Design review of a minibinder against Triparma prefoldin subunit 6

The target, prefoldin subunit 6 from Triparma: MAALSQQQQQGLAAIVDREMSVFKQKQEKLTKLRQKQQTLMEQHSENEMVKTELGLLTPNNEVFKKVGPILMKHEVSEAIDTVEKRLEFIKSDQAKVEAQAKALEEEMQKIAQGVREKQMDMQKEALEAAQAAAAAAQGEAQV

The starting design, an 80-residue minibinder: SKKILLPVSFEEFMEDFDRKVARGMKGVPLKYAIFDKNGNILELIPAELIPESDENVTLKIGDEVLHLTKKELKEYLASQ

Predicted starting complex, target first:
């Protein structure tokens, strides 16, 4: 099999190496996005619990806004509005991260498919070259 | 009675402070909380945040008085 020169095979291998490097960089980015998805899910759960608790308050209960050790008394209706606004922001961020993760997965699938095809071509060429060399060596030994 | 603590950013906290001052409050009453290792409130110390200028405030915590810029207040609260 002599369809590809050795220089063409070396060029193809360099392309594969570059594409595998890009794939690994995207995989690292995807891992970070999935970590962010987990963080957003935890924040959502925490804020939903707070909203539920606020909905159960009676007039004798107190709500405070907290920064470090400092507490400022707060009206229950304002506290509910604050938590609802946080949930809206979290939902928006979840949608953004989900879209980014999906787009990245699609890009990675295309790269992986292209790499698999090039690697199969290289393996096929190497097998055919080895078979030709073995046939030539066997012919020499008979002589 | 039950106390619900809603963590907020420094920026949101100061927006509420600024609104109260704009409505005529000369100082905003606060509490300084001391927590145990489990996160329960051990003590609430009376406190107050007093506007001095656009960038300067006075934070009173019991008998202690701190004169700070708003930037220094943010750093102080983060260190606690």
């Amino acid at each position: 099999m002599a369809a590809l020169s050795q220089q063409q095979q070396q060029g193809l291998a360099a392309i594969v190496d570059r594409e595998m490097s890009v794939f690994k960089q995207k995989q690292e980015k995807l891992t970070k996005l999935r970590q962010k998805q987990q963080t957003l899910m935890e924040q959502h759960s925490e804020n939903e619990m707070v909203k539920t608790e606020l909905g159960l308050l009676t007039p004798n209960n107190e709500v405070f806004k907290k920064v470090g050790p400092i507490l400022m008394k707060h009206e229950v209706s304002e506290a509910i509005d604050t938590v609802e606004k946080r949930l809206e922001f979290i939902k928006s961020d979840q949608a953004k991260v989900e879209a980014q993760a999906k787009a990245l997965e699609e890009e990675m699938q295309k790269i992986a498919q292209g790499v698999r095809e090039k690697q199969m071509d290289m393996q096929k060429e190497a097998l055919e070259a080895a078979q030709a060399a073995a046939a030539a060596a066997q012919g020499e030994a008979q002589v | 009675s039950k106390k619900i603590l809603l963590p907020v950013s420094f920026e949101e906290f100061m927006e509420d402070f600024d609104r109260k001052v704009a409505r005529g409050m000369k100082g905003v009453p606060l509490k300084y909380a001391i927590f145990d290792k489990n996160g329960n409130i051990l003590e609430l110390i009376p406190a107050e945040l007093i506007p001095e200028s656009d960038e300067n405030v006075t934070l009173k915590i019991g008998d202690e008085v701190l004169h700070l810029t708003k930037k220094e207040l943010k750093e102080y609260l983060a260190s606690q």

The site centres on two target strands, Glu62 to Val67 and Ile70 to Met72, joined by a turn at Gly68 and Pro69 and flanked by helices. The binder's first strand makes backbone hydrogen bonds to target Glu62, Phe64 and Lys66, and its second to target Pro69 and Leu71. All structures and effects on binding described here are computational predictions, not measurements. Each candidate is compared with its parent, the best design so far.

1. With phenylalanine in place of Tyr32, the binder is predicted to bind as before. On the second strand, tyrosine lies against target Pro69 and Ile70, while phenylalanine keeps only Pro69. The hydroxyl appears dispensable, but removing it brings no gain, so the parent stays.

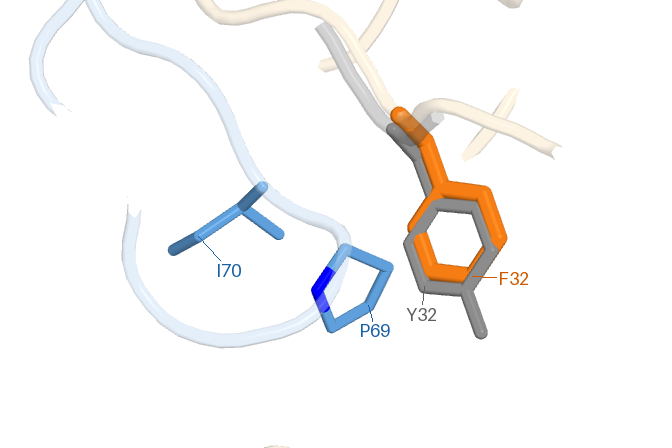
Phenylalanine (orange) in place of Tyr32 (gray), with target Pro69 and Ile70 in blue. The close-ups each come from a single predicted structure, whose polar contacts are dashed; the text counts only contacts that most of the models share.

2. The candidate with serine in place of Lys2 and tryptophan in place of Leu77 should bind less tightly than the parent. Serine, in the N-terminal loop, keeps the backbone bond to target Glu62 but loses the salt bridge to Glu53. Tryptophan, on the second helix, meets target Val67 and Ile70 as leucine does. Either the lost charge or the added bulk could be responsible, and neither substitution is kept.

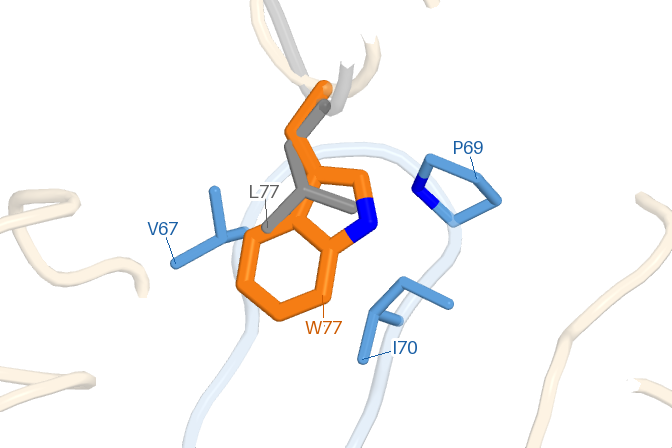
Tryptophan in place of Leu77, with target Val67, Pro69 and Ile70.

3. Tyrosine in place of Glu12, with tryptophan in place of Ala33, likely makes a far looser binder. In the parent, Glu12 on the first helix forms a salt bridge with target Lys65 and a hydrogen bond with Thr82. Ala33, on the second strand, bonds to the backbone of target Pro69 and rests against Leu71. The candidate cannot be placed reliably on the target, so its contacts are unknown, and it is dropped.

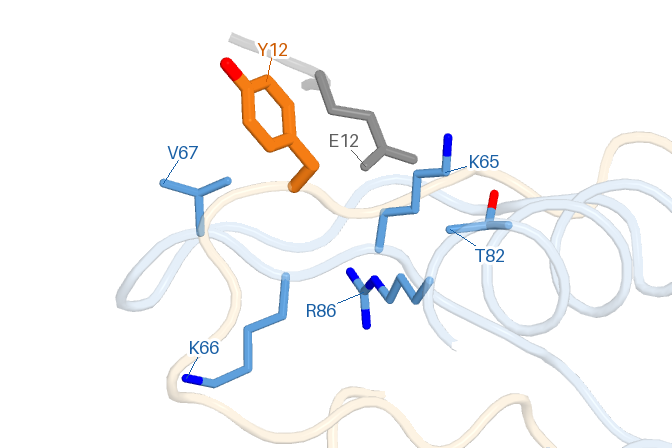
Tyrosine in place of Glu12, laid onto the parent's pose, with target Lys65, Thr82 and Arg86.

4. Binding to the target is predicted to be about as strong as the parent's with aspartate in place of Leu77. Aspartate still touches target Val67 and Ile70, while binder Glu12 loses its salt bridge. The substitution is not kept, but tolerance of a charge suggests that position 77 is partly exposed.

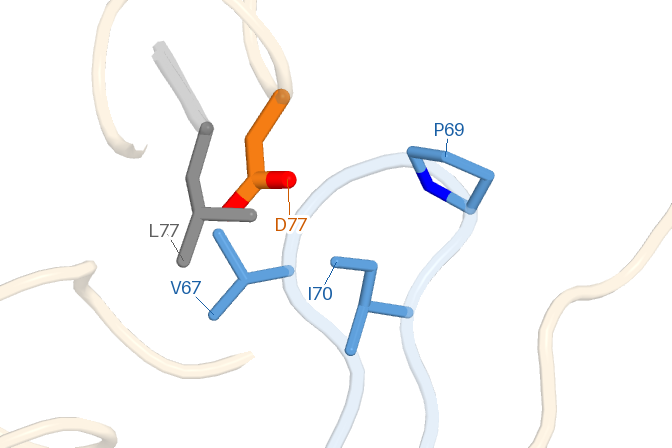
Aspartate in place of Leu77, with target Val67, Pro69 and Ile70.

5. Relative to the parent, tyrosine in place of Glu12 is not expected to alter the association. The ring trades the salt bridge with target Lys65 for packing against it, and still hydrogen-bonds to Thr82. The parent stays. This points to Trp33 as the likely problem in candidate 3, perhaps because it crowds the paired strands.

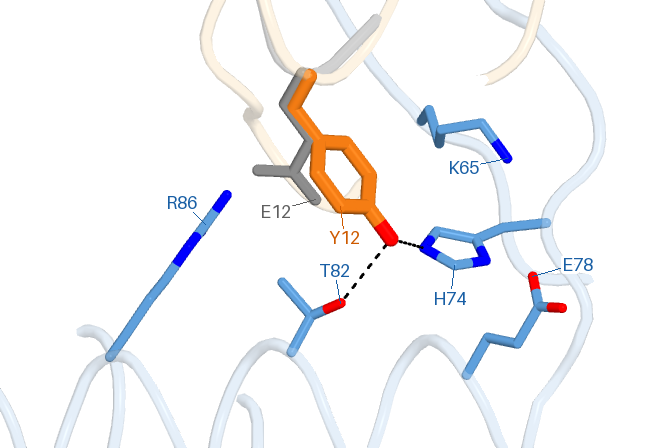
Tyrosine in place of Glu12, with target Lys65, His74, Glu78 and Thr82.

6. With methionine in place of Leu6 and aspartate in place of Glu12, the binder is expected to bind much as it did. Leu6, on the first strand, sits against target Ala79, Thr82, Val83 and Arg86. Methionine holds only Thr82 and Val83 but preserves the backbone pairing. Aspartate keeps the bridge to target Lys65 without the Thr82 bond, and binder Ile4 leaves target Leu54. These losses seem affordable, though the parent stays.

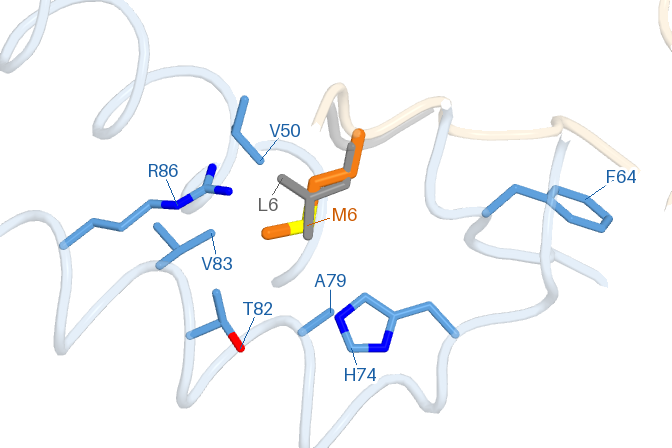
Methionine in place of Leu6, with target Ala79, Thr82, Val83 and Arg86.

7. The candidate with valine in place of Tyr32 should bind about as well as the parent. Valine only grazes target Pro69 and Ile70, and binder Glu12 loses its salt bridge. New contacts from binder Lys31 to target Phe64 and from binder Leu59 to target Ile70 may compensate. A ring seems optional here, but valine is not carried forward.

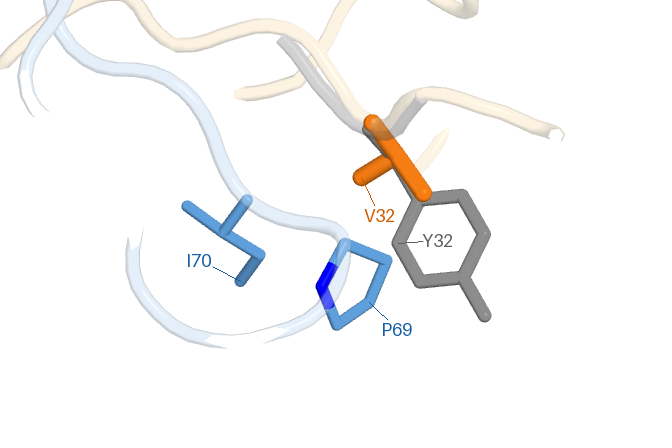
Valine in place of Tyr32, with target Pro69 and Ile70.

8. Lysine in place of Glu75 likely makes the binder neither tighter nor looser. Neither side chain at this second-helix position has a lasting contact with the target, which probably explains why the charge can be reversed. The parent is unchanged.

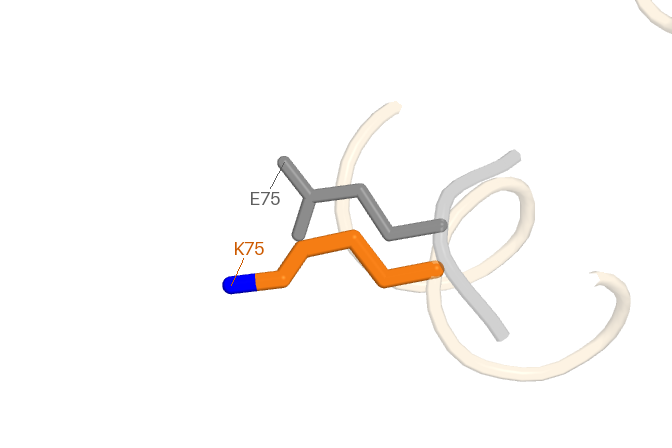
Lysine in place of Glu75, with no target residue near enough to show.

9. With threonine in place of Leu6 and lysine in place of Val8, binding is computed to be weaker than the parent's. Both original residues pair with the target backbone, and Val8, in the loop after the first strand, lies against target Lys65. Thr6 now just brushes target Lys66, and Lys8 hardly reaches target Arg86. Binder Lys2 loses its salt bridge, and Ile4 its packing on target Glu53 and Leu54. A small polar residue facing the helix, or a positive charge beside target lysines, could unseat the strand. Both are discarded.

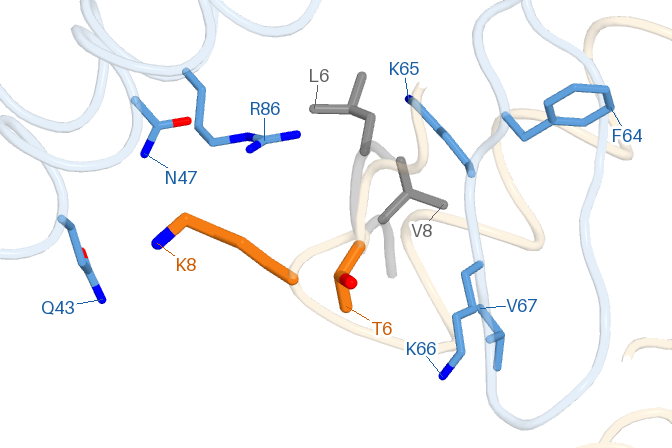
Threonine and lysine in place of Leu6 and Val8, with target Phe64, Lys65, Lys66 and Arg86.

10. Relative to the parent, tyrosine in place of Phe13 and leucine in place of Ala33 are predicted to weaken the association greatly. Phe13, on the first helix, covers target Val67, Ile70 and Met72 in the parent. The candidate has no dependable bound position and is dropped. As in candidate 3, a larger residue 33 is suspect, although a hydroxyl on that nonpolar patch could also be costly.

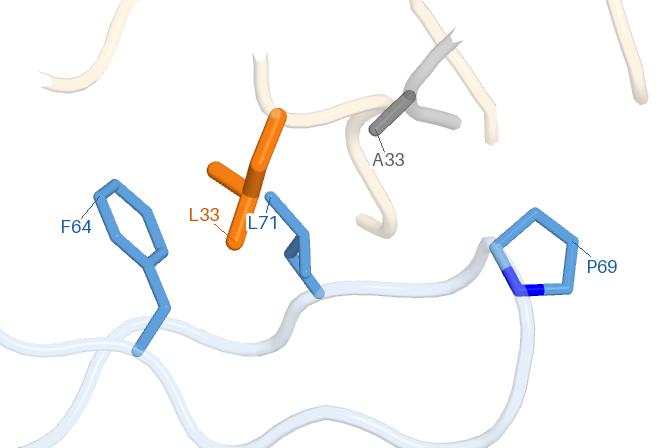
Leucine in place of Ala33, laid onto the parent's pose, with target Phe64, Pro69 and Leu71.

11. With aspartate in place of Glu12 and methionine in place of Leu30, the binder is modelled as binding much as before. Methionine, similarly nonpolar, preserves the second strand's contacts with target Ile70 and Met72. Aspartate gives up target Thr82 but still pairs with Lys65, which binder Phe13 now also touches. Neither substitution is kept.

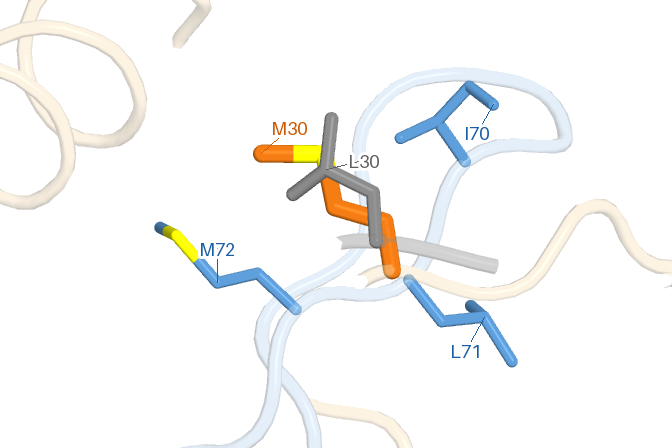
Methionine in place of Leu30, with target Ile70, Leu71 and Met72.

12. The candidate with only aspartate in place of Glu12 should bind as well as the parent, which stays. The shorter acid again reaches target Lys65 but not Thr82, suggesting that this hydrogen bond adds little. By comparison, the methionines in candidates 6 and 11 also look neutral.

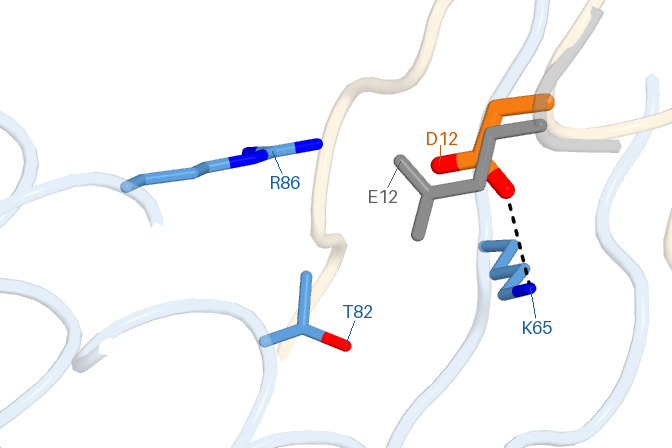
Aspartate in place of Glu12, with target Lys65, Thr82 and Arg86.

13. Glutamate in place of Pro7, with phenylalanine in place of Leu77, likely leaves binding neither tighter nor looser. On the first strand, glutamate keeps the backbone bond to target Arg86 and adds packing and a salt bridge with Lys66. Phenylalanine retains target Val67 and Ile70. Any gain may be offset as binder Asp16 nears the like-charged target Glu78 and binder Leu30 leaves target Ile70. The parent stays.

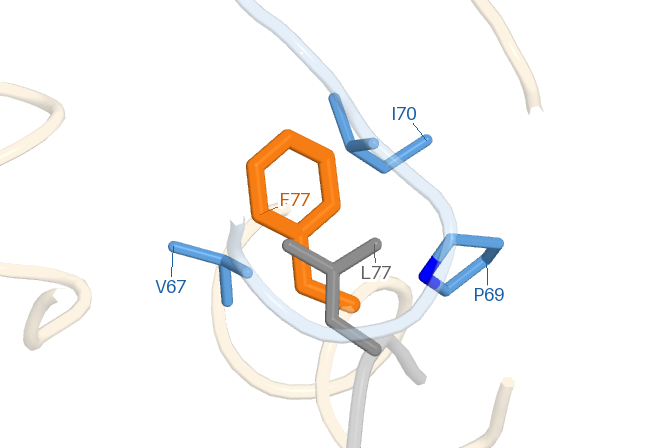
Phenylalanine in place of Leu77, with target Val67, Pro69 and Ile70.

14. With histidine in place of Glu12 and isoleucine in place of Leu77, binding is predicted to be stronger than the parent's. Histidine replaces the salt bridge to target Lys65 with both packing and a hydrogen bond, and gives up the bond to Thr82. Isoleucine keeps target Val67 and Ile70. A polar ring may suit lysine's hydrocarbon stem and charged tip, or isoleucine's branching may fit better, but neither is tested alone. This candidate becomes the parent.

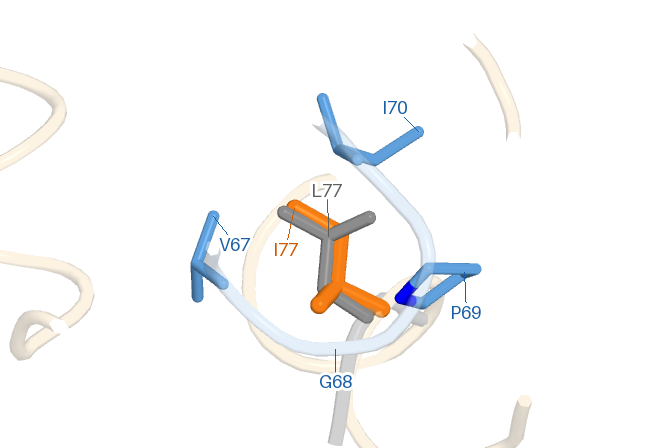
Isoleucine in place of Leu77, with target Val67, Gly68, Pro69 and Ile70.

15. Relative to the new parent, phenylalanine in place of Ile4 is expected to strengthen the association. This first-strand residue keeps its backbone bonds and its contacts with target Glu53, Leu54 and Leu57, and adds Val50 and Val63. The ring probably fills the largely nonpolar space between target helix and strand more completely. It is carried forward.

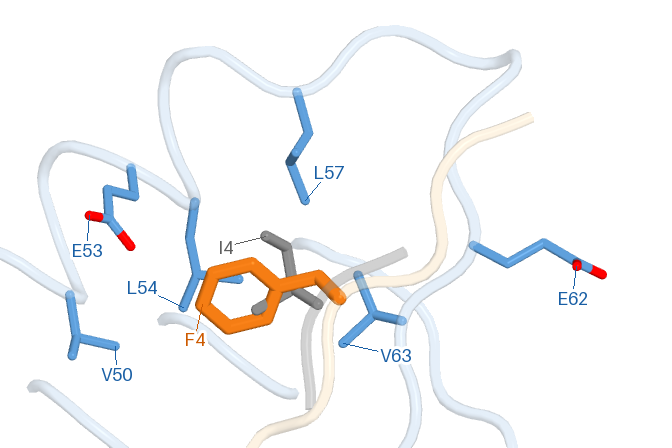
Phenylalanine in place of Ile4, with target Val50, Glu53, Leu54, Leu57 and Val63.

16. With alanine in place of Leu5 and valine in place of Ile77, the binder is predicted to bind more loosely. Leu5, on the first strand, spans target Phe64, Lys66 and Leu71, whereas alanine reaches only Lys66. Valine retains target Val67 and Ile70. Binder Phe4, His12 and Asp16 lose contacts with target Leu57, Lys65 and His74 respectively, while binder Lys3 and Leu30 gain target Glu62 and Leu71. The pair is dropped.

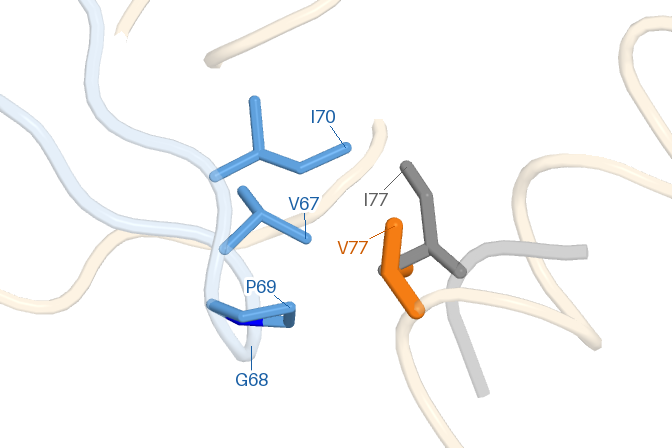
Valine in place of Ile77, with target Val67, Gly68, Pro69 and Ile70.

17. The candidate with only alanine in place of Leu5 should bind less tightly than the parent. Target Phe64 and Leu71 again lose this contact, binder His12 releases target Lys65, and binder Asp16 loses its bond to target His74. The predicted loss therefore does not require Val77. Leucine, which probably braces the interface across both target strands, stays.

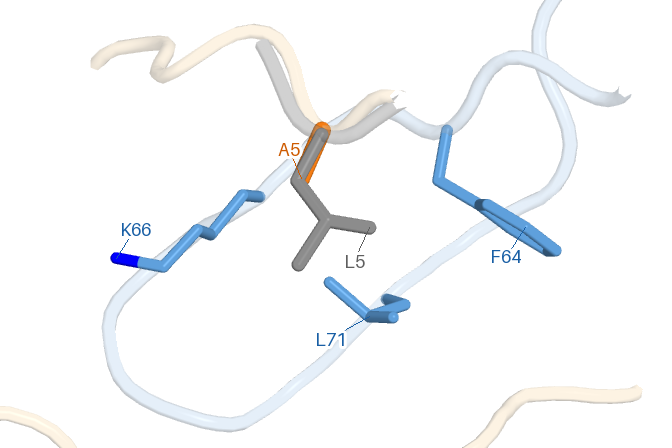
Alanine in place of Leu5, with target Phe64, Lys66 and Leu71.

The best design is candidate 15, carrying Phe4, His12 and Ile77. Its interface is modelled with confidence, and it is predicted to bind far better than the start: SKKFLLPVSFEHFMEDFDRKVARGMKGVPLKYAIFDKNGNILELIPAELIPESDENVTLKIGDEVLHLTKKELKEYIASQ

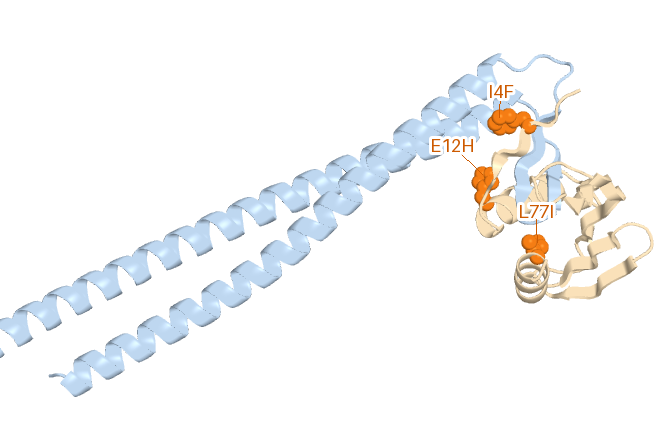
The final complex, with the target pale blue, the binder pale orange and the substituted side chains as orange spheres.

The predictions favor a binder that pairs with both target strands and covers their nonpolar surfaces. On the binder's first strand, that means phenylalanine at 4, leucine at 5, and leucine or methionine at 6, with valine following at 8. Phe13 and leucine or methionine at 30 cover target Ile70 and Met72, and position 33 probably needs to stay small. His12 and Ile77 are favored together, although both positions tolerate varied chemistry, as do 32 and 75. The predictions argue against trimming Leu5 and, on the evidence of paired substitutions only, against enlarging Ala33, combining Thr6 with Lys8, or combining Ser2 with Trp77.